Designing a nanobody against an Amphi-Trp domain

A leucine on a helix of the target lies in the middle of this binding site, within reach of both the nanobody's framework and its CDR3. The target is an Amphi-Trp domain-containing protein from Chloroflexota, possibly just one domain of it. Every structure and binding outcome here is computed, not measured.

Target sequence: MSQNKEPQHKYFNLKSQDLKTQLQNLENYISIASKEKIEIWIDSDQETFLAIAPLKAVTAKLKCSILEVEKGIWRIKLSSY

Starting nanobody: QVQLQESGGGLVQAGGSLRLSCAASGRLFGVTAFGWFRQAPGTEREFVAAITWSGDITYYADSVKGRFTISIDKAKNTVYLQMNSLKPEDTAVYYCAAEFLLPSGDFETYWGQGTQVTVSS

Predicted starting complex, target first:
């Protein structure tokens, strides 16, 4: 990966995966964000994922934000405080 | 500013049941979900269950699936946690949480004060 001035992050695309799979993967992503102290970007097309992910992230002391990157596709960003 | 007040905690024998209530008051504009969390002495606060504001979707920690049920009564702005088949390991302070989506795209979480649940063997 090219090194430049942009913040480092890892990207995961969960689009087209069912909700159960998306939520199972979320556990791993939270662990990565917490342990490695990097920003994690997750693209999801599931409304429930957007509602649940921030609540699960808060116990790992991660903050959470959302951006619509395409119609019906949201990017959730997990980062340390 | 939302305010969350938990109630319904107490002492119960293993195998028993309790129902926790979380009354939400104040501003609910922007609320997306509610959750229950718990914390035993000397441990990190852990996720228990969540429900979307619509009430359509719930999610549970593996340790409580099949025993706990989260629900919402939007007319009363109250979230419930029905806890069945309680085990000593469920002993903790239980916290209600509300999740808000801000216009900035940031999520914000508000907490209640907690209610103690003690399960004796």
């Amino acid at each position: 990966m090219s090194q430049n001035k942009e913040p480092q992050h890892k990207y995961f695309n969960l689009k087209s995966q069912d909700l159960k799979t998306q939520l199972q993967n979320l556990e791993n992503y939270i662990s990565i964000a917490s342990k490695e102290k990097i920003e994690i970007w997750i693209d999801s097309d599931q409304e429930t994922f957007l509602a649940i992910a921030p609540l699960k992230a808060v116990t790992a002391k991660l903050k959470c934000s959302i951006l619509e990157v395409e119609k019906g596709i949201w990017r959730i960003k997990l980062s340390s405080y | 500013q939302v305010q969350l007040q938990e109630s319904g905690g107490g002492l119960v024998q293993a195998g028993g049941s309790l129902r926790l209530s979380c009354a939400a008051s104040g501003r609910l504009f922007g609320v997306t979900a509610f959750g229950w969390f718990r914390q035993a002495p000397g441990t990190e606060r852990e996720f228990v269950a969540a429900i979307t504001w619509s009430g359509d979707i719930t999610y549970y920690a593996d340790s409580v699936k099949g025993r706990f049920t989260i629900s919402i009564d939007k007319a009363k702005n109250t979230v419930y946690l029905q806890m069945n088949s309680l085990k000593p390991e469920d002993t903790a302070v239980y916290y209600c949480a509300a999740e808000f989506l801000l216009p900035s795209g940031d999520f914000e979480t508000y907490w209640g004060q907690g209610t103690q649940v003690t399960v004796s063997s």

Numbering runs sequentially along each chain and follows no antibody scheme. At the start, the binder's F37 and E99 meet that leucine, target L55. CDR2 lies against target T48 and I52, while CDR3 runs beside the target strand from C64 to I66. Each round edits the incumbent, the best design so far, and is compared with it.

1. Q: Binder I57, in CDR2, rests on target T48, and D106, in CDR3, grazes target C64 and S65. Is I57E/D106N predicted to harm or help the complex? A: Neither; it is roughly neutral, and the incumbent stays. E57 still rests on T48, and N106 grazes the same strand residues. Both positions probably have enough exposure to solvent to tolerate a change of charge.

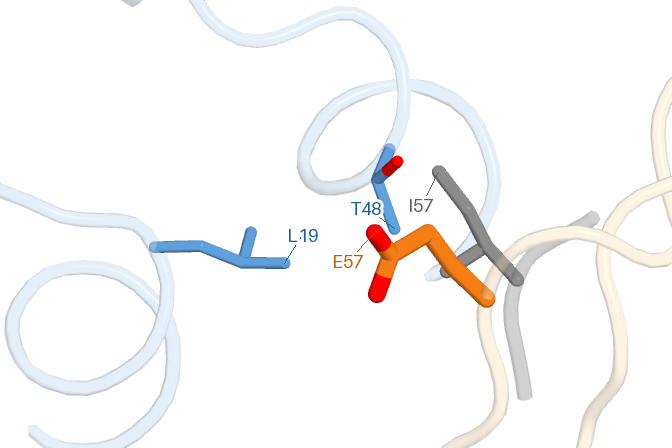
I57E beside target L19 and T48, with the old side chain gray, the new one orange and target residues blue. In every panel, a dashed line is a polar contact in that particular model; the discussion ignores those that don't recur across predictions.

2. Q: Binder G55, in CDR2, has no lasting contact with the target. Is predicted binding stronger or weaker with G55S? A: Much weaker. The variant cannot be placed on the target with confidence. No lost side-chain contact explains this, but glycine allows backbone angles that serine disfavors, and the CDR2 turn may depend on them.

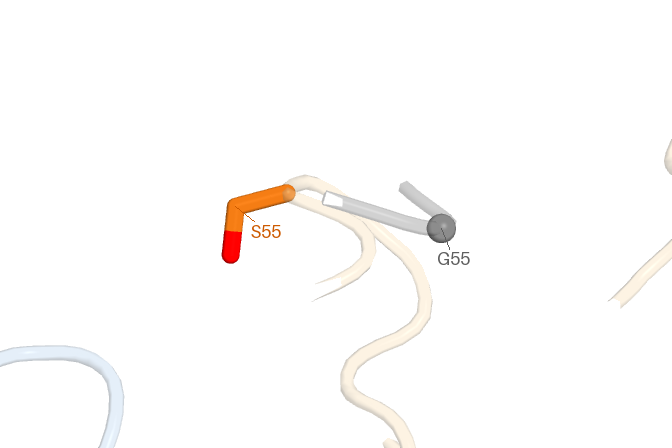
G55S laid onto the earlier design's pose, with no target residue near enough to draw.

3. Q: Binder F107, in CDR3, nestles against target P54, C64 and I66 and forms a backbone hydrogen bond with C64. Would F107K be preferred over the incumbent? A: No, the incumbent is predicted to bind far better. The variant has no reliable binding mode. Lysine probably brings an unpaired charge into a nonpolar hollow that the aromatic ring fills well.

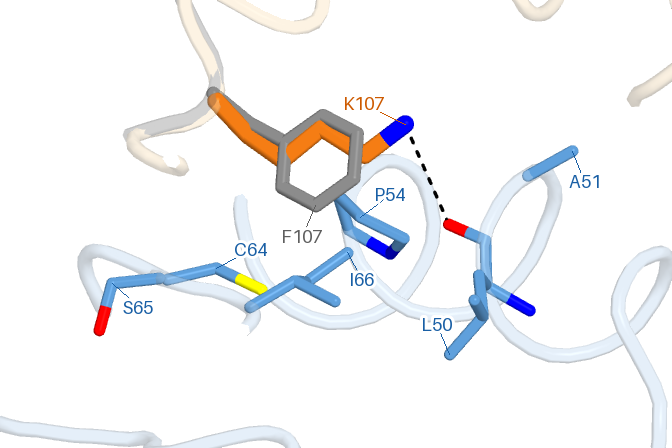
F107K among target L50, A51, P54, C64, S65 and I66.

4. Q: Binder E99, in CDR3, lies against target P54 and L55. Should we expect E99A to boost binding? A: Yes, a boost is predicted, and this variant becomes the incumbent. A99 keeps the contact with L55. Proline and leucine side chains offer a carboxylate no partner, so alanine likely saves the cost of stripping water from that charge.

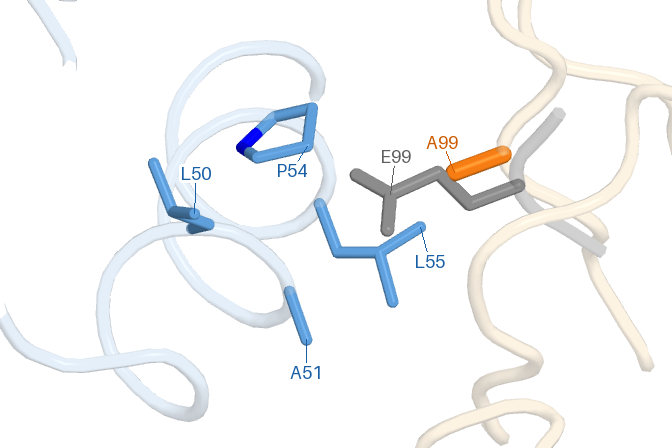
E99A near target L50, A51, P54 and L55.

5. Q: Binder G105, in CDR3, makes a backbone hydrogen bond with target I66. Does G105T reduce the predicted affinity? A: Yes, sharply. Yet T105 keeps that bond, adds hydrogen bonding to the I66 backbone and leans against I66. The contacts do not explain the loss; a branched side chain may strain a loop shape that suits glycine.

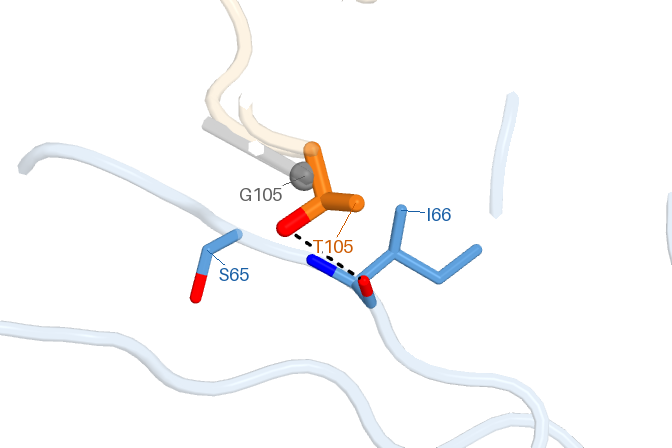
G105T beside target S65 and I66.

6. Q: Binder A50, in CDR2, brushes target I52 and L55, while F107 sits against target P54, C64 and I66. Is A50M/F107L harmful or helpful to the modelled complex? A: Very harmful. No dependable placement emerges. Methionine may crowd the helix, or leucine may fill the hollow less well than phenylalanine, but the pair does not tell us which matters.

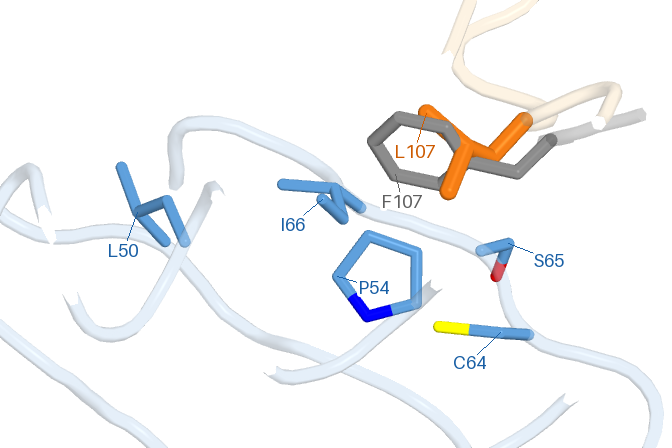
F107L with target L50, P54, C64, S65 and I66.

7. Q: Binder A33, in CDR1, touches target A51, and Y59, in CDR2, touches target L23 and I52. Does A33E/Y59T make predicted binding stronger or weaker? A: Far weaker. E33 reaches target A51, I52 and L55 and hydrogen-bonds to the L55 backbone. T59 meets target K56 in place of the tyrosine's partners, and binder I57 picks up target I52. Pressing a carboxylate against a nonpolar surface could outweigh these gains, though neither edit is isolated.

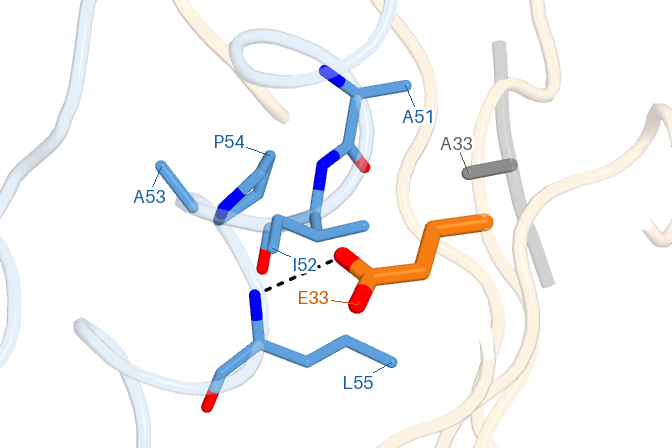
A33E beside target A51, I52, A53, P54 and L55.

8. Q: A33L replaces the binder alanine that touches target A51. Would it be preferred over the incumbent? A: No, the prediction favors the incumbent by a wide margin. The variant's position on the target becomes uncertain. Leucine matches the nonpolar character of this surface, so its size is the likelier problem, which could also apply to the earlier glutamate.

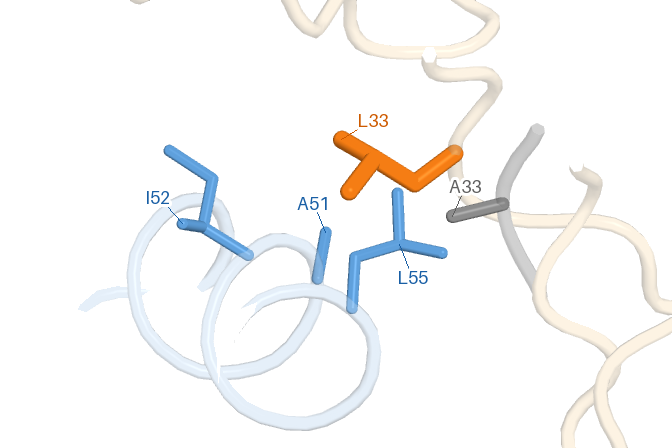
A33L near target A51, I52 and L55.

9. Q: Binder A99 meets target L55, and F107 meets target P54, C64 and I66. Should we expect A99K/F107M to boost binding? A: No, expect a steep decline. No convincing complex is modelled. Lysine adds bulk and charge beside L55, while methionine replaces a rigid ring with a flexible chain; either could be responsible.

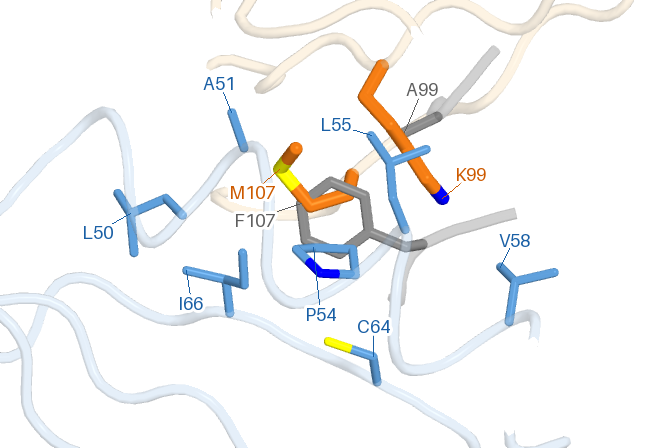
F107M and A99K with target L50, A51, P54, L55, V58, C64 and I66.

10. Q: A99K alone replaces the binder alanine next to target L55. Does it reduce the predicted affinity? A: Yes, greatly. Again there is no trustworthy placement, probably because a long, charged side chain fits poorly against this nonpolar spot. This edit is enough to account for the previous round, leaving the effect of F107M unknown.

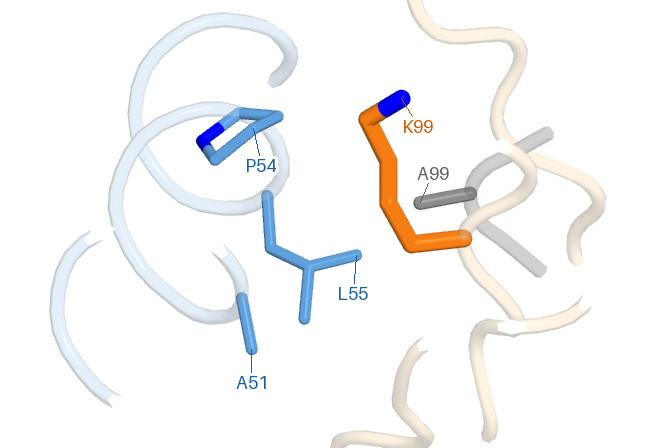
A99K near target A51, P54 and L55.

11. Q: A99W puts an aromatic ring where the binder's alanine meets target L55. Is it predicted to be harmful or helpful? A: Strongly harmful. The variant finds no well-defined position on the target. Removing charge is evidently not enough: alanine outperforms glutamate, lysine and tryptophan here, suggesting that the position should be small as well as nonpolar.

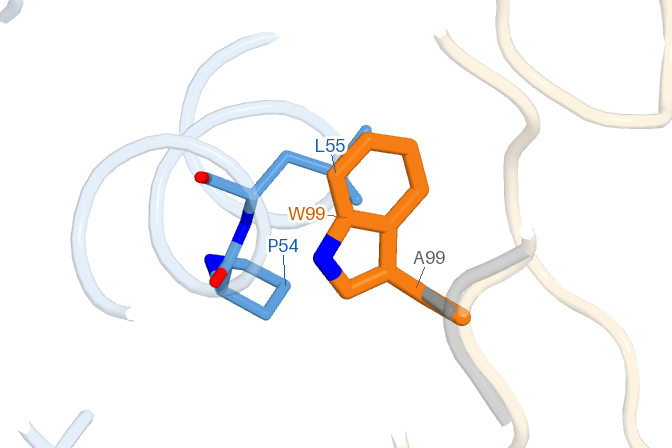
A99W laid onto the earlier design's pose, beside target P54 and L55.

12. Q: Binder G35, in CDR1, makes only glancing contact with target L55. Is G35V predicted to bind more strongly or more weakly? A: Much more weakly. The modelled arrangement becomes unreliable. Glycine's lack of a side chain probably leaves room for L55, and valine may take up that space.

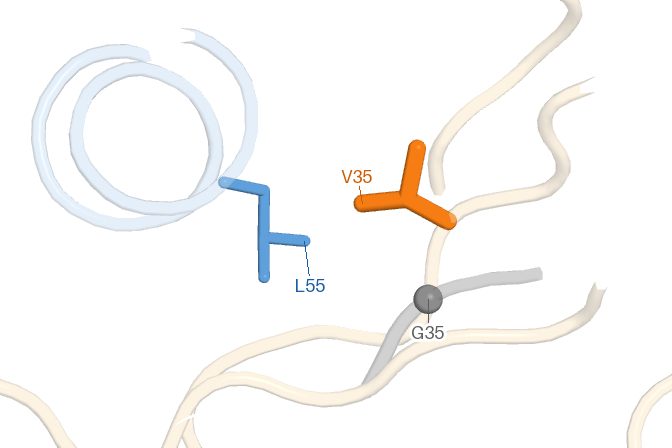
G35V next to target L55.

13. Q: Binder A33 touches target A51, and G105 hydrogen-bonds to the backbone of target I66. Would A33M/G105T be preferred over the incumbent? A: No, the incumbent's predicted binding is far better. The variant cannot be positioned with any certainty. G105T is already costly alone, so A33M cannot be judged separately, although crowding would be consistent with A33L.

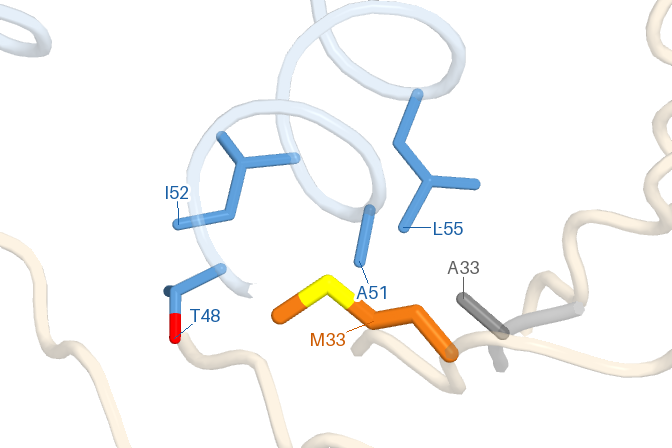
A33M among target T48, A51, I52 and L55.

14. Q: Binder Y59, in CDR2, lies against target L23 and I52. Should we expect Y59V to boost binding? A: Yes, a gain is predicted, and it joins E99A in the new incumbent. V59 only skims target L23, I52 and K56, and binder A33 loses its contact with target A51. The contacts do not explain the gain. A compact side chain may let CDR2 settle more comfortably; the similarly sized threonine appears only alongside A33E, so it does not test that idea.

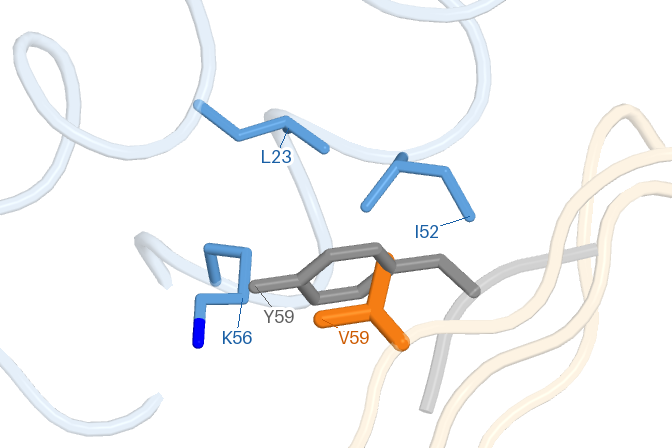
Y59V near target L23, I52 and K56.

15. Q: Binder S54 and D56, both in CDR2, have no persistent target contacts. Does S54R/D56G reduce the predicted affinity? A: No, it raises it, and both edits pass into the incumbent. R54 forms a salt bridge with target E47, while G56 stays out of contact. Binder T52 now meets target T48 and V59 settles on target I52, although binder I57 loses a contact with target L19. The salt bridge is a plausible cause, but removing aspartate may also ease repulsion or relax the turn, so neither edit earns sole credit.

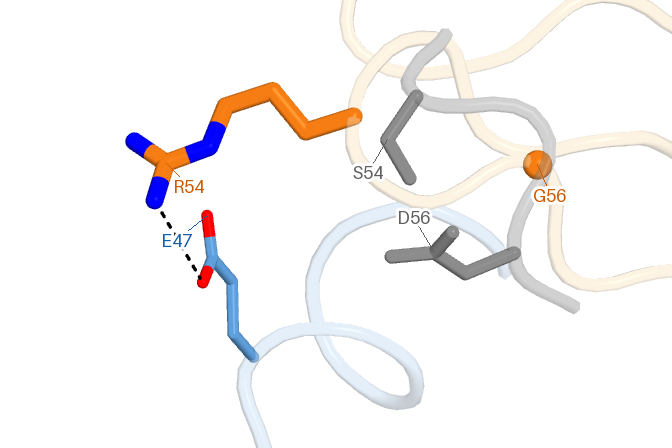
S54R and D56G with target E47.

16. Q: Binder D106, in CDR3, lightly touches target C64 and S65. Is D106W predicted to harm or help the complex? A: Neither; it is about level, and the incumbent is kept. W106 lies along target K63, C64 and S65, but the added contact brings no clear benefit. As with asparagine earlier, the result suggests an exposed position where side-chain identity matters little.

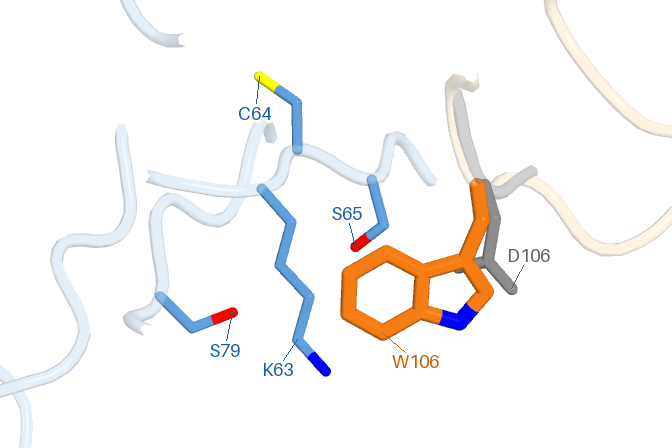
D106W beside target K63, C64, S65 and S79.

17. Q: Binder F34, in CDR1, just reaches target L55, and T109, in CDR3, rests on target V58. Is predicted binding stronger or weaker with F34G/T109N? A: Weaker, so the incumbent stands. G34 still just reaches L55 and N109 still meets V58, so the contacts offer no explanation. Losing phenylalanine may loosen the nanobody's own core, or asparagine may suit V58 less well than threonine does.

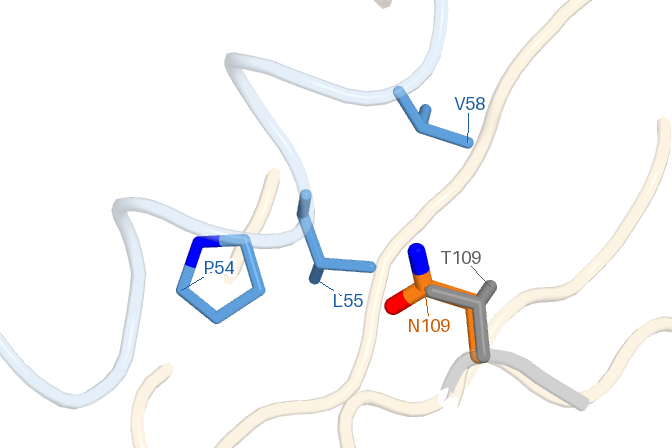
T109N near target P54, L55 and V58.

The best design overall carries S54R/D56G/Y59V/E99A. It is predicted to bind far better than the starting nanobody, and its interface is modelled with confidence.

Final nanobody: QVQLQESGGGLVQAGGSLRLSCAASGRLFGVTAFGWFRQAPGTEREFVAAITWRGGITVYADSVKGRFTISIDKAKNTVYLQMNSLKPEDTAVYYCAAAFLLPSGDFETYWGQGTQVTVSS

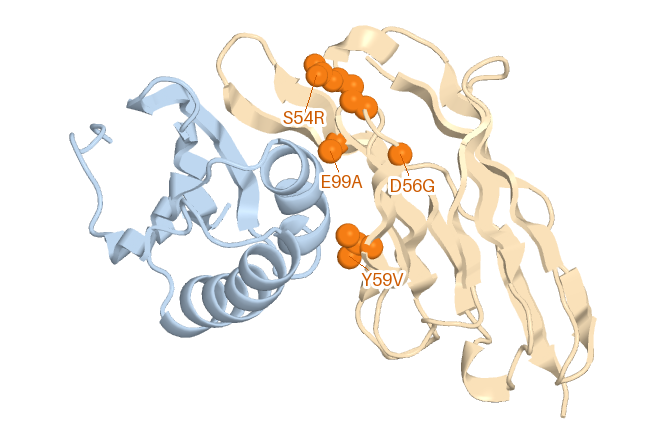
The whole final complex, with the target pale blue, the binder pale orange and side chains that differ from the start as orange spheres.

The predictions favor a binder that covers the target's nonpolar helical surface while leaving room for L55. Binder F37 covers target L55, V58 and T59, F47 meets target K56, and T109 and W111 lie against V58. These framework contacts persist but are never tested by an edit. Closer in, small residues are preferred: alanine at binder positions 33 and 99 and glycine at 35.

Along the target strand, the favored arrangement keeps binder F107 against P54, C64 and I66, with L101 beside I66 and backbone hydrogen bonds from G105 and F107. On the CDR2 side, it has glycine at binder position 55, a compact valine at 59 against target I52, and arginine at 54 facing target E47, introduced together with glycine at 56. Binder T32 and T52 also meet target A51, while position 106 tolerates quite different side chains.

The predictions argue against bulk or charge beside target L55, lysine in place of binder F107, and replacing the binder's loop glycines at 55 and 105. On this target, extra contacts alone do not signal better predicted binding.